# Reading a nanobody interface on an IS200-like transposase domain

The surface this nanobody covers is mostly helical, with aromatic side chains set among glutamates and an arginine, and a few strand and loop residues alongside. It belongs to a transposase IS200-like domain-containing protein from Candidatus Buchananbacteria.

Target: MANKKDPHRPPHLLRDETYYFITSRTLDGPRYFNSPEKKKMLIEIINKALKKCNFSCQNWVVLDNHYQLIIYVKESKNLGDFIKSINGASARMVNKIDKVKGRKIWYQYWDKCLEGESDFWTHVNYNHYNPVKHGYVNKMEDYEFSSYREYLKRYGKEFMDEYFEIYPVRLVGFDD

Starting nanobody: EVQLVESGGGLVQAGGSLRLSCVASGINIYGTMMAWYRQPPGNERDWVATIGIRRKQYADSVKGRFTVSRDNAKNTLYLQMNSLEPEDTATYYCWDEFRRIWGQGTLVTVSS

The predicted pose of the binder on its target:
């Protein structure tokens, strides 16, 4: 379960040009991003990091105390810098807003290379359901700070419900 | 290596029909979310249709006239285009949503 590059691996292995699931959580779980303004700030920082690293975001959710992304990673060498830039900039900005110095915001992050189309859709559903799981809303479409509404617009409700049944969130081994 | 190769484009008069094919290699098209897009001359690529596991979806501009389908034995995605209009003139591309792979495109020209 090592996430390190092996220098002896063939150059055409699929660690580049594939999807990664990213989760980053606050230290001990405090809800530092507990307002729409703070969530919008975090989303802007994420968008800037995506552009800088030439990554694209396929799926996302931002909660009060963690964010989760599925990104398409062209060059995996940039992944560490991507996550660190988000966490660094967002920590500085939320501490500035809160008028706090020296407060550590983020504790740990985790990245997983997604293994195939079923793994991808299972994690899409996991991210979209996360606000319901944590009691922010009763229905996924009621949460503003996720990609679920974008998916509804693109695919429609019946399509999304079908995929939710086919790829249920219980198949994800990660518990946040 | 995954490749998508479109064919079946050509010149057709308005009201006519064409069937586009997209032959996939390096993947099993069954269970893969596939789509058709089109790029009118001088414009951006527009979404046309998507086929998932069971369900199909269409852009409003093509509903009732176009049908997306696949033949798993031939590993081929199809777009049946009926009642063609000059506005349907475009290069048509197939797209593998998960792998983010485009085909090379096939040109459809609809004359009035």
């Amino acid at each position: 379960m090592a996430n390190k590059k092996d220098p002896h691996r063939p150059p055409h292995l699929l660690r580049d040009e594939t999807y990664y699931f990213i989760t980053s959580r606050t230290l001990d779980g405090p809800r530092y991003f507990n307002s729409p303004e703070k969530k919008k700030m975090l989303i802007e920082i994420i968008n800037k990091a995506l552009k800088k690293c030439n990554f694209s975001c396929q799926n996302w959710v931002v909660l009060d105390n963690h964010y989760q992304l599925i990104i398409y990673v062209k060059e995996s060498k940039n992944l560490g810098d991507f996550i660190k830039s988000i966490n660094g900039a967002s920590a500085r900005m939320v501490n500035k807003i809160d008028k706090v110095k020296g407060r550590k915001i983020w504790y740990q992050y985790w990245d997983k290379c997604l293994e195939g189309e079923s793994d991808f859709w299972t994690h899409v559903n996991y991210n979209h359901y996360n606000p319901v799981k944590h009691g922010y809303v009763n229905k996924m479409e009621d949460y503003e700070f996720s990609s679920y509404r974008e998916y509804l617009k693109r695919y429609g409700k019946e399509f999304m419900d079908e995929y939710f049944e086919i790829y249920p969130v219980r198949l994800v081994g990660f518990d946040d | 290596e995954v490749q998508l190769v479109e064919s079946g484009g050509g010149l057709v008069q308005a009201g006519g029909s064409l069937r586009l094919s997209c032959v996939a290699s390096g993947i099993n098209i069954y269970g893969t979310m596939m789509a058709w897009y089109r790029q009118p001359p001088g414009n951006e690529r527009d979404w046309v249709a998507t086929i998932g596991i069971r369900r199909k979806q269409y852009a409003d501009s093509v509903k009732g006239r176009f049908t997306v389908s696949r033949d798993n034995a031939k590993n081929t995605l199809y777009l049946q285009m009926n009642s063609l209009e000059p506005e349907d003139t475009a290069t048509y591309y197939c797209w593998d949503e998960f792998r983010r792979i485009w085909g090379q495109g096939t040109l459809v020209t609809v004359s009035s």

All structures and changes in binding here are computed predictions, not measurements. Each mutant is built from and compared with the reference, the best design so far. Numbering runs sequentially along each chain, without an antibody scheme. Replaced residues are the nanobody's, and their contact partners are the target's.

## G52N/R54N

Problem: In CDR2, G52 grazes target F159 and Y163, while R54 forms a salt bridge with E162. What if both become asparagine?

Solution: The mutant is predicted to bind far worse and has no reliable placement. Asparagine cannot keep the salt bridge and may crowd the glycine's site.

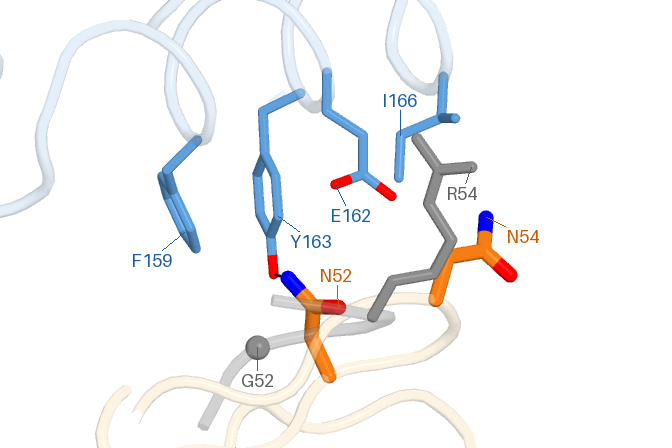
R54N and G52N near target F159, E162 and Y163, with old side chains gray, new ones orange and target residues blue. Only one of the repeated predictions is pictured each time, with dashes for its possible hydrogen bonds; the text follows the consensus of the predictions, so the two can differ.

## G52K/R55K/E97V

Problem: R55 lies against target E158, F159 and E162, pairing with E158. In CDR3, E97 bonds to R154 and Y155. How does replacing both, along with G52, fare?

Solution: Predicted binding is far worse, with no dependable pose. Crowding at 52 and loss of the acid at 97 are both plausible causes.

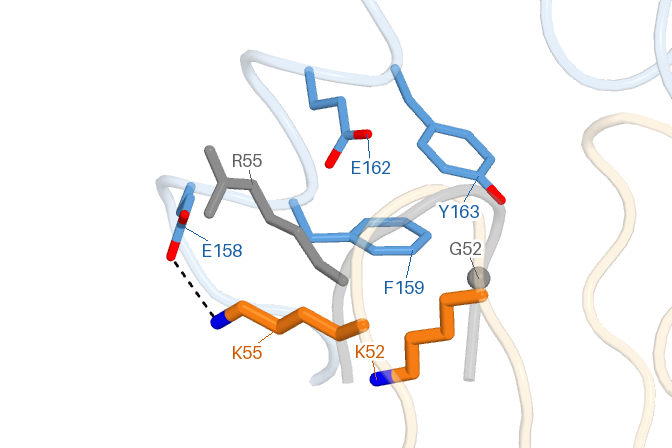
R55K and G52K beside target E158, F159, E162 and Y163.

## G31E/Q57V

Problem: G31 in CDR1 brushes target E117. Q57 in CDR2 rests on Y155 and F159 and hydrogen-bonds to the Y155 backbone. What do glutamate and valine bring?

Solution: This mutant is predicted to bind far better and becomes the reference. E31 still only brushes E117, while V57 keeps the aromatic contacts without the hydrogen bond. Nanobody W47 gains contact with target R154, though E97 loses its bonds in this model. Valine may suit the rings better than an amide does, but neither replacement is tested alone.

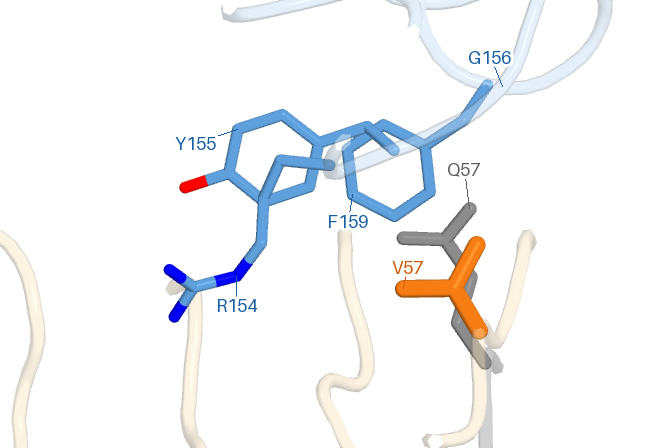
Q57V among target R154, Y155 and F159.

## Y30K/M33V/R55T

Problem: Y30 has no steady partner. M33 lies against target W121, Y155, F159 and Y163, its backbone bonded to E117, and R55 pairs with E158. What follows from replacing all three?

Solution: Binding is predicted to be better, so all three carry forward. K30 remains free, and V33 keeps methionine's partners except Y155, which nanobody T50 now meets. T55 trades the salt bridge for a side-chain hydrogen bond to E162, and nanobody I53 reaches Y167. Shorter side chains may let the loops settle closer.

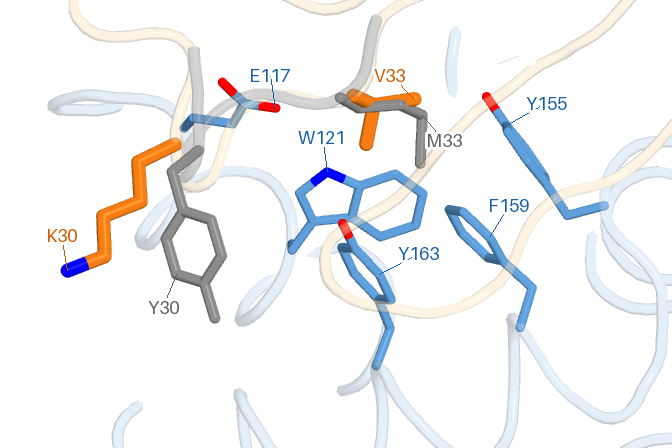
M33V and Y30K with target E117, W121, Y155, F159 and Y163.

## I53Y/F98N/R100V

Problem: I53 contacts target Y163, I166 and Y167. F98 sits against Y19, G116, E117 and F120, and R100 against Y72. Can these sites take tyrosine, asparagine and valine?

Solution: The prediction is far worse binding, without a trustworthy pose. Losing the F98 ring may matter, as may enlarging I53 or shortening R100.

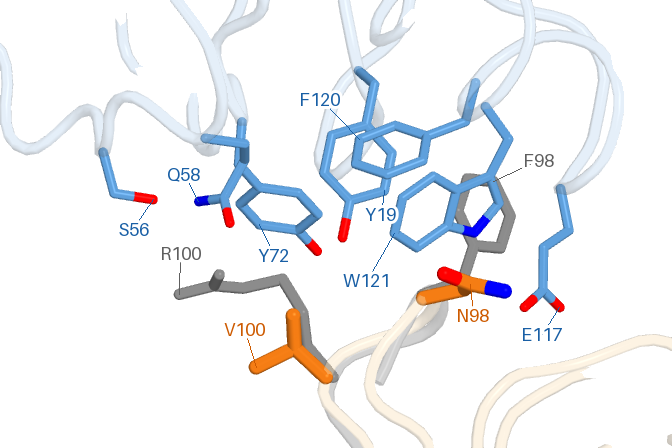
F98N and R100V, overlaid on the earlier design's pose, near target Y19, Y72 and F120.

## R54P/T55I

Problem: R54 and T55 both hydrogen-bond to target E162, and R54 adds a salt bridge. What happens with proline and isoleucine?

Solution: The mutant is predicted to bind far worse. P54 hardly reaches E162, and I55 touches it without bonding. Proline has no backbone NH and isoleucine no hydroxyl, so the carboxylate probably loses its donors.

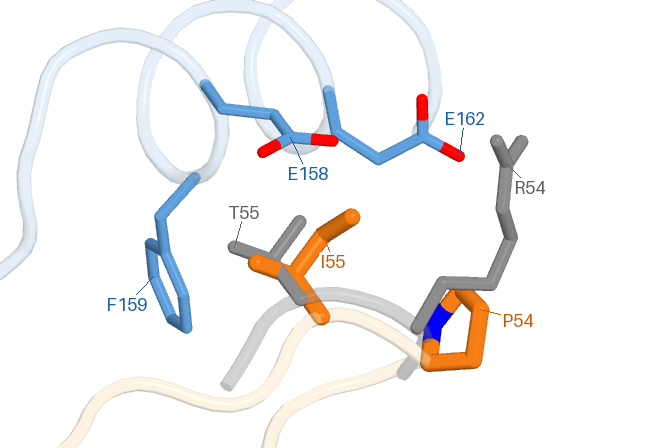
T55I and R54P facing target E158, F159 and E162.

## E31R/T32S

Problem: E31 skims target E117 and Y167, while T32 rests on E117 and hydrogen-bonds to it. What comes of reversing one charge and trimming a methyl group?

Solution: Predicted binding is better, and this becomes the reference. S32 keeps the hydrogen bond, and R31 lightly touches E117, Y163, I166 and Y167. Nanobody R99 loses a salt bridge to E117. A positive charge may suit this acidic neighborhood, though serine could also contribute.

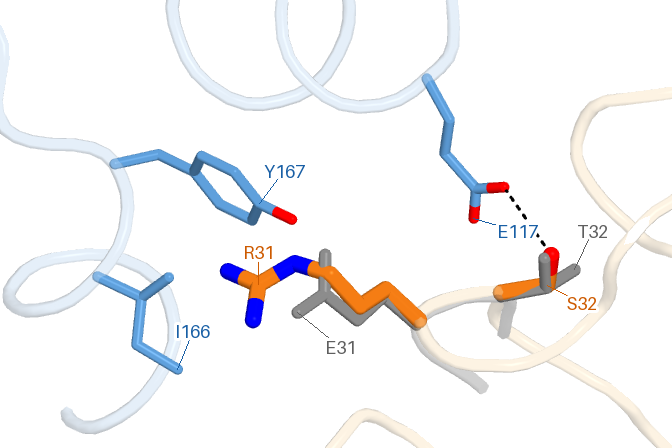
E31R and T32S near target E117, I166 and Y167.

## V33K/T55N/F98Y

Problem: V33 nestles against target W121, F159 and Y163, T55 bonds to E162, and F98 lies beside G116 and F120. How do these replacements fare together?

Solution: The mutant is predicted to bind worse. N55 keeps threonine's contacts, and Y98 adds a bond to the G116 backbone. K33 bonds to Y155 but leaves Y163, while nanobody Y37 and I53 lose hydrogen bonds to R154 and Y163. A charge among the rings is the likeliest cost.

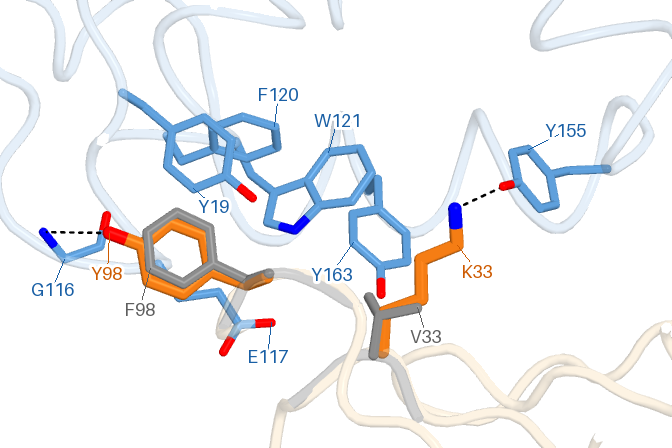
F98Y and V33K with target Y19, G116, W121, Y155 and Y163.

## S32K/T50N

Problem: S32 hydrogen-bonds to target E117, and T50 leans on Y155. What do lysine and asparagine do here?

Solution: Binding is predicted to be far worse. K32 touches E117 without a hydrogen bond or salt bridge, and N50 only grazes R154 and Y155. Both seem to fit less closely than the residues they replace.

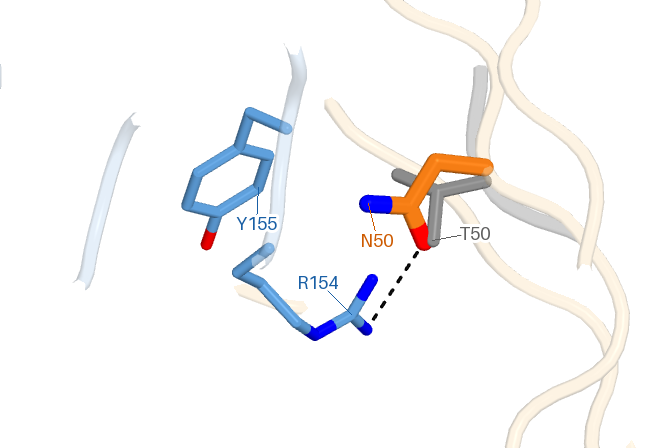
T50N next to target R154 and Y155.

## E97K/R100I

Problem: In the reference, E97 pairs with target R154 and bonds to Y155, while R100 rests on Y72. What if they become lysine and isoleucine?

Solution: Worse binding is predicted. I100 keeps Y72, and K97 keeps the Y155 bond and reaches F120 and W121. However, K97 puts a positive charge near R154, which also loses its bond to nanobody Y37. Repulsion is a likely contributor.

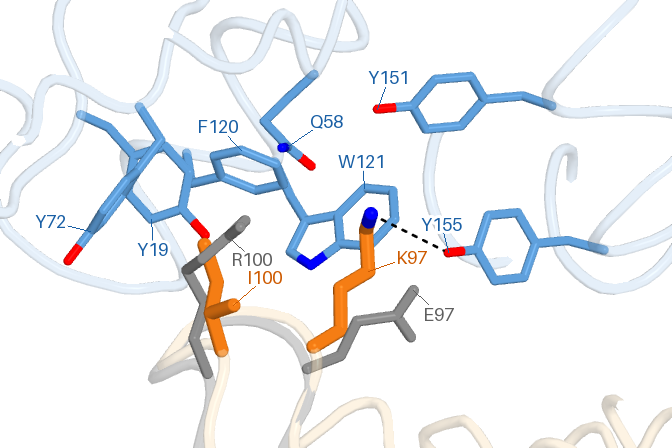
E97K and R100I with target Y72, F120, W121 and Y155.

## R31I/S32W

Problem: R31 makes light contacts around target E117 and Y167, and S32 bonds to E117. How does a hydrophobic pair compare?

Solution: It is predicted to bind far worse. I31 makes only faint contacts, and W32 lies against E117 without bonding. The glutamate probably loses polar company and gains awkward bulk.

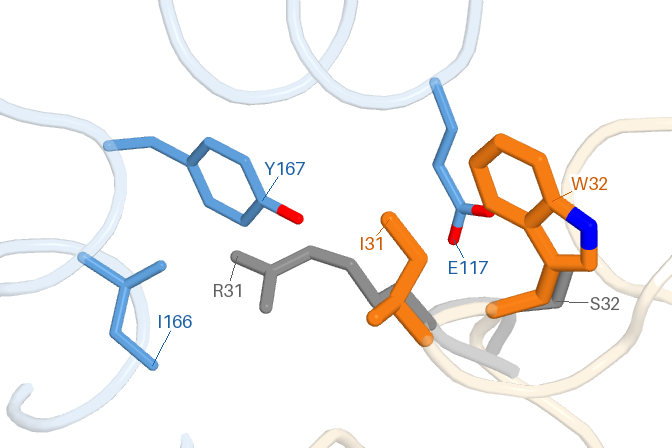
R31I and S32W by target E117, I166 and Y167.

## R31N/S32K

Problem: The same two residues border target E117. What if the positive charge moves from 31 to 32?

Solution: Predicted binding is worse. N31 merely brushes Y163, and K32 scarcely meets E117. A nearby charge apparently cannot stand in for a well-placed hydroxyl.

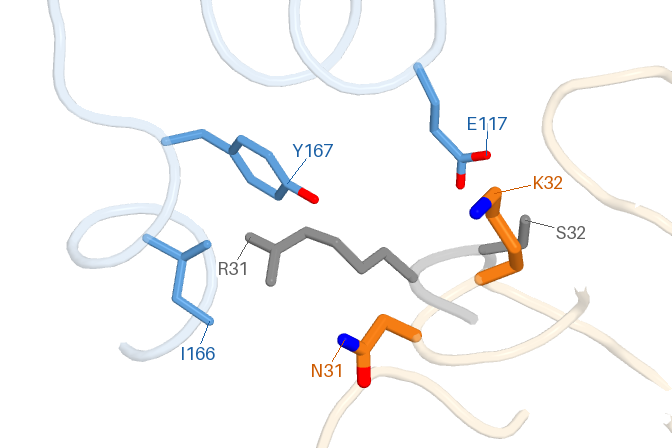
R31N and S32K near target E117, I166 and Y167.

## E97Q/F98Y

Problem: E97 bonds to target R154 and Y155, and F98 contacts Y19, G116, E117 and F120. What follows from neutralizing one and adding a hydroxyl to the other?

Solution: The mutant is predicted to bind about the same, and the reference stays. Q97 gives up both bonds, while Y98 keeps the ring contacts and bonds to the G116 backbone. Either the effects cancel or neither matters much.

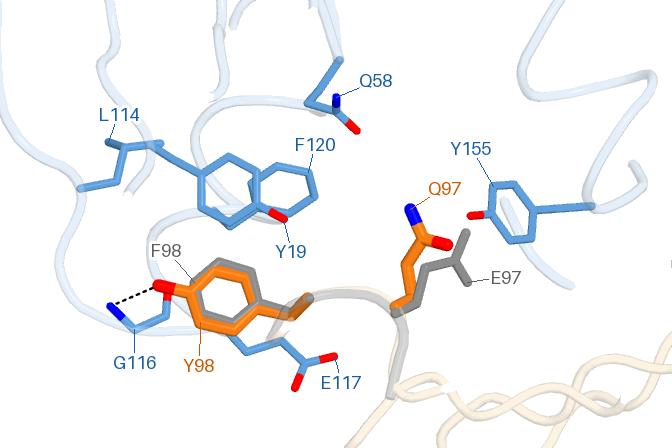
F98Y and E97Q with target Y19, G116, F120 and Y155.

## V57M/R99K/R100V

Problem: V57 rests on target Y155, R99 grazes E117, and R100 lies against Y72. How do methionine, lysine and valine compare?

Solution: They are predicted to bind far worse. M57 keeps Y155, but nanobody T50 loses it. K99 has no steady partner, and V100 leaves Y72. These modest contact losses do not fully explain so large a drop.

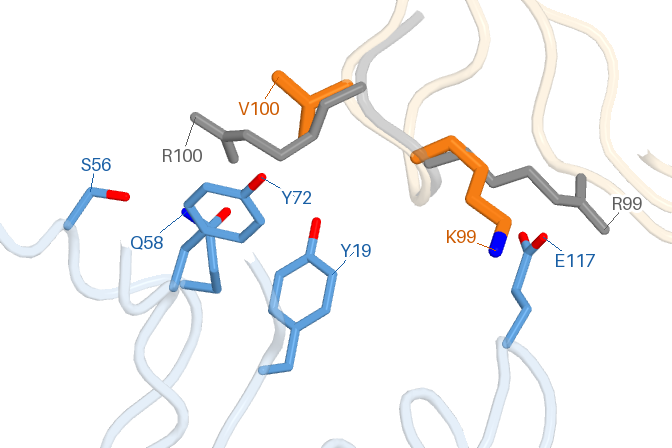
R100V and R99K near target Y19, Y72 and E117.

## V33T/E97D

Problem: V33 sits among target W121, F159 and Y163, and E97 pairs with R154. What do a hydroxyl at 33 and a shorter acid at 97 do?

Solution: The prediction is worse binding. D97 keeps its bonds but no longer rests on Y155. T33 bonds to E117 and Y163 yet leaves W121, and nanobody S32 loses its E117 bond. The new polar links may not repay the lost packing.

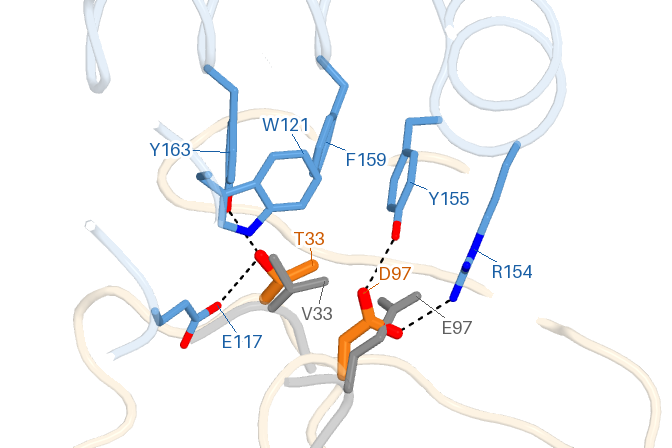
V33T and E97D with target E117, W121, R154, Y155 and Y163.

## G52Q/F98V/R100Y

Problem: G52 skims target F159 and Y163, F98 lies by Y19 and F120, and R100 meets Y72. What results from replacing them together?

Solution: Far worse binding is predicted, and no convincing pose emerges. Filling position 52 and removing the ring at 98 are both suspects, as in earlier mutants.

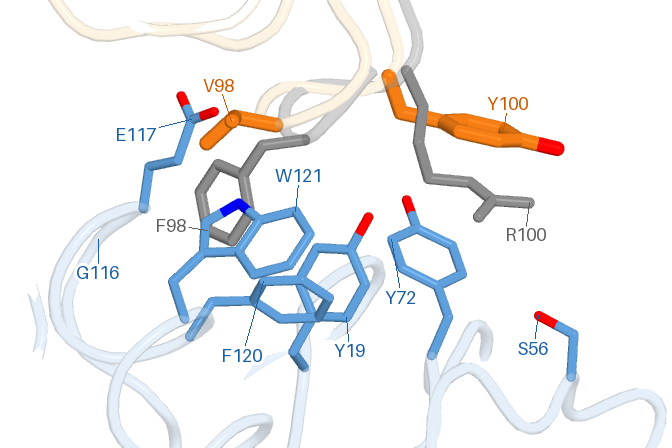
R100Y and F98V, overlaid on the earlier design's pose, near target Y19, Y72 and F120.

## S32K/E97D

Problem: S32 bonds to target E117, and E97 to R154 and Y155. How does lengthening one and shortening the other fare?

Solution: This mutant is predicted to bind worse. D97 keeps its bonds, but K32 forms none with E117, and nanobody Y37 loses its bond to R154. The missing serine bond, shared by every S32K mutant, probably contributes.

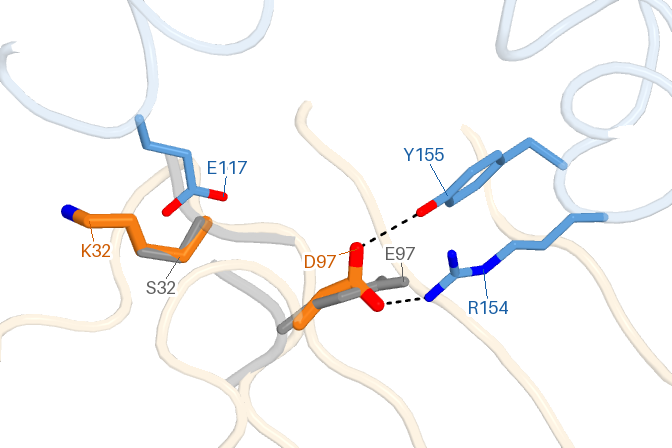
E97D and S32K beside target E117, R154 and Y155.

## G52Y/F98Y/R99Y

Problem: G52 lightly touches target F159 and Y163, F98 lies against Y19 and F120, and R99 brushes E117. What if all become tyrosine?

Solution: Binding is predicted to be far worse. Y98 keeps phenylalanine's contacts, and Y99 has no steady partner. Y52 presses against Y155, F159 and Y163, while nanobody V33 loses W121 and F159, suggesting that the new ring displaces it.

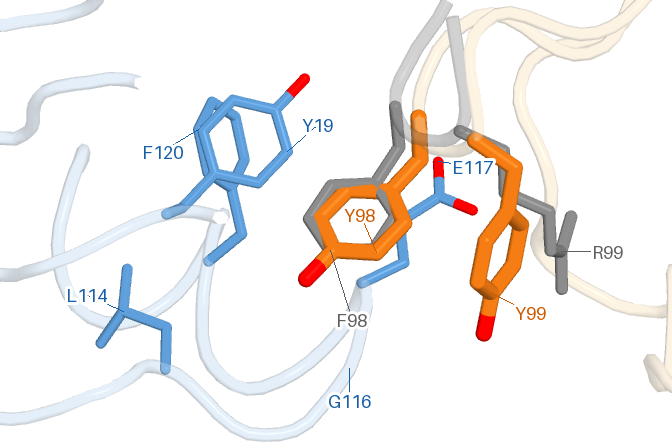
F98Y and R99Y near target Y19, G116, E117 and F120.

## What this target wants from a binder

The best design is the reference reached with E31R/T32S. It differs from the start by Y30K/G31R/T32S/M33V/R55T/Q57V and is predicted to bind far better, with a confidently modelled interface.

Final nanobody: EVQLVESGGGLVQAGGSLRLSCVASGINIKRSVMAWYRQPPGNERDWVATIGIRTKVYADSVKGRFTVSRDNAKNTLYLQMNSLEPEDTATYYCWDEFRRIWGQGTLVTVSS

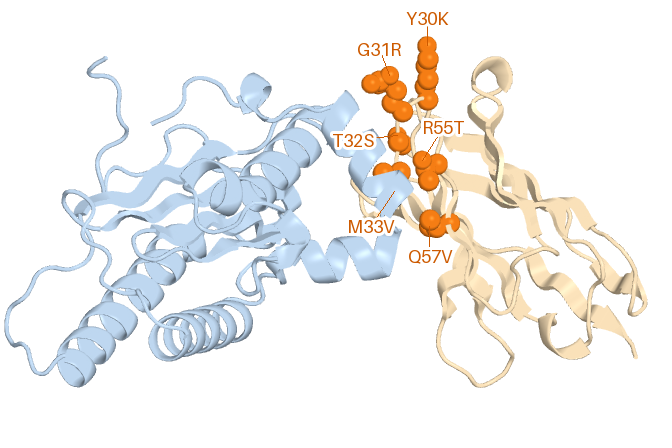
The final complex, with the target pale blue, the nanobody pale orange and side chains that differ from the start as orange spheres.

The predictions favor compact side chains against the target's helical aromatics: V33 by W121, F159 and Y163, T50 and V57 by Y155, and I53 by Y163, I166 and Y167. They also favor glycine at 52 and a ring at 98, phenylalanine or tyrosine, against target Y19 and F120.

The target's glutamates appear to want well-placed donors: a small hydroxyl at 32 for E117, with R31 nearby, and R54 and T55 for E162. Nanobody Y37 and E97 meet target R154, although glutamine at 97 is tolerated alongside Y98. R100 supplies the contact with target Y72.

The predictions disfavor side chains at 52, bulk at 32, polar or charged residues at 33, lysine at 97 and stripping the donors from 54 and 55. Because every mutant combines replacements, each of these preferences remains an inference.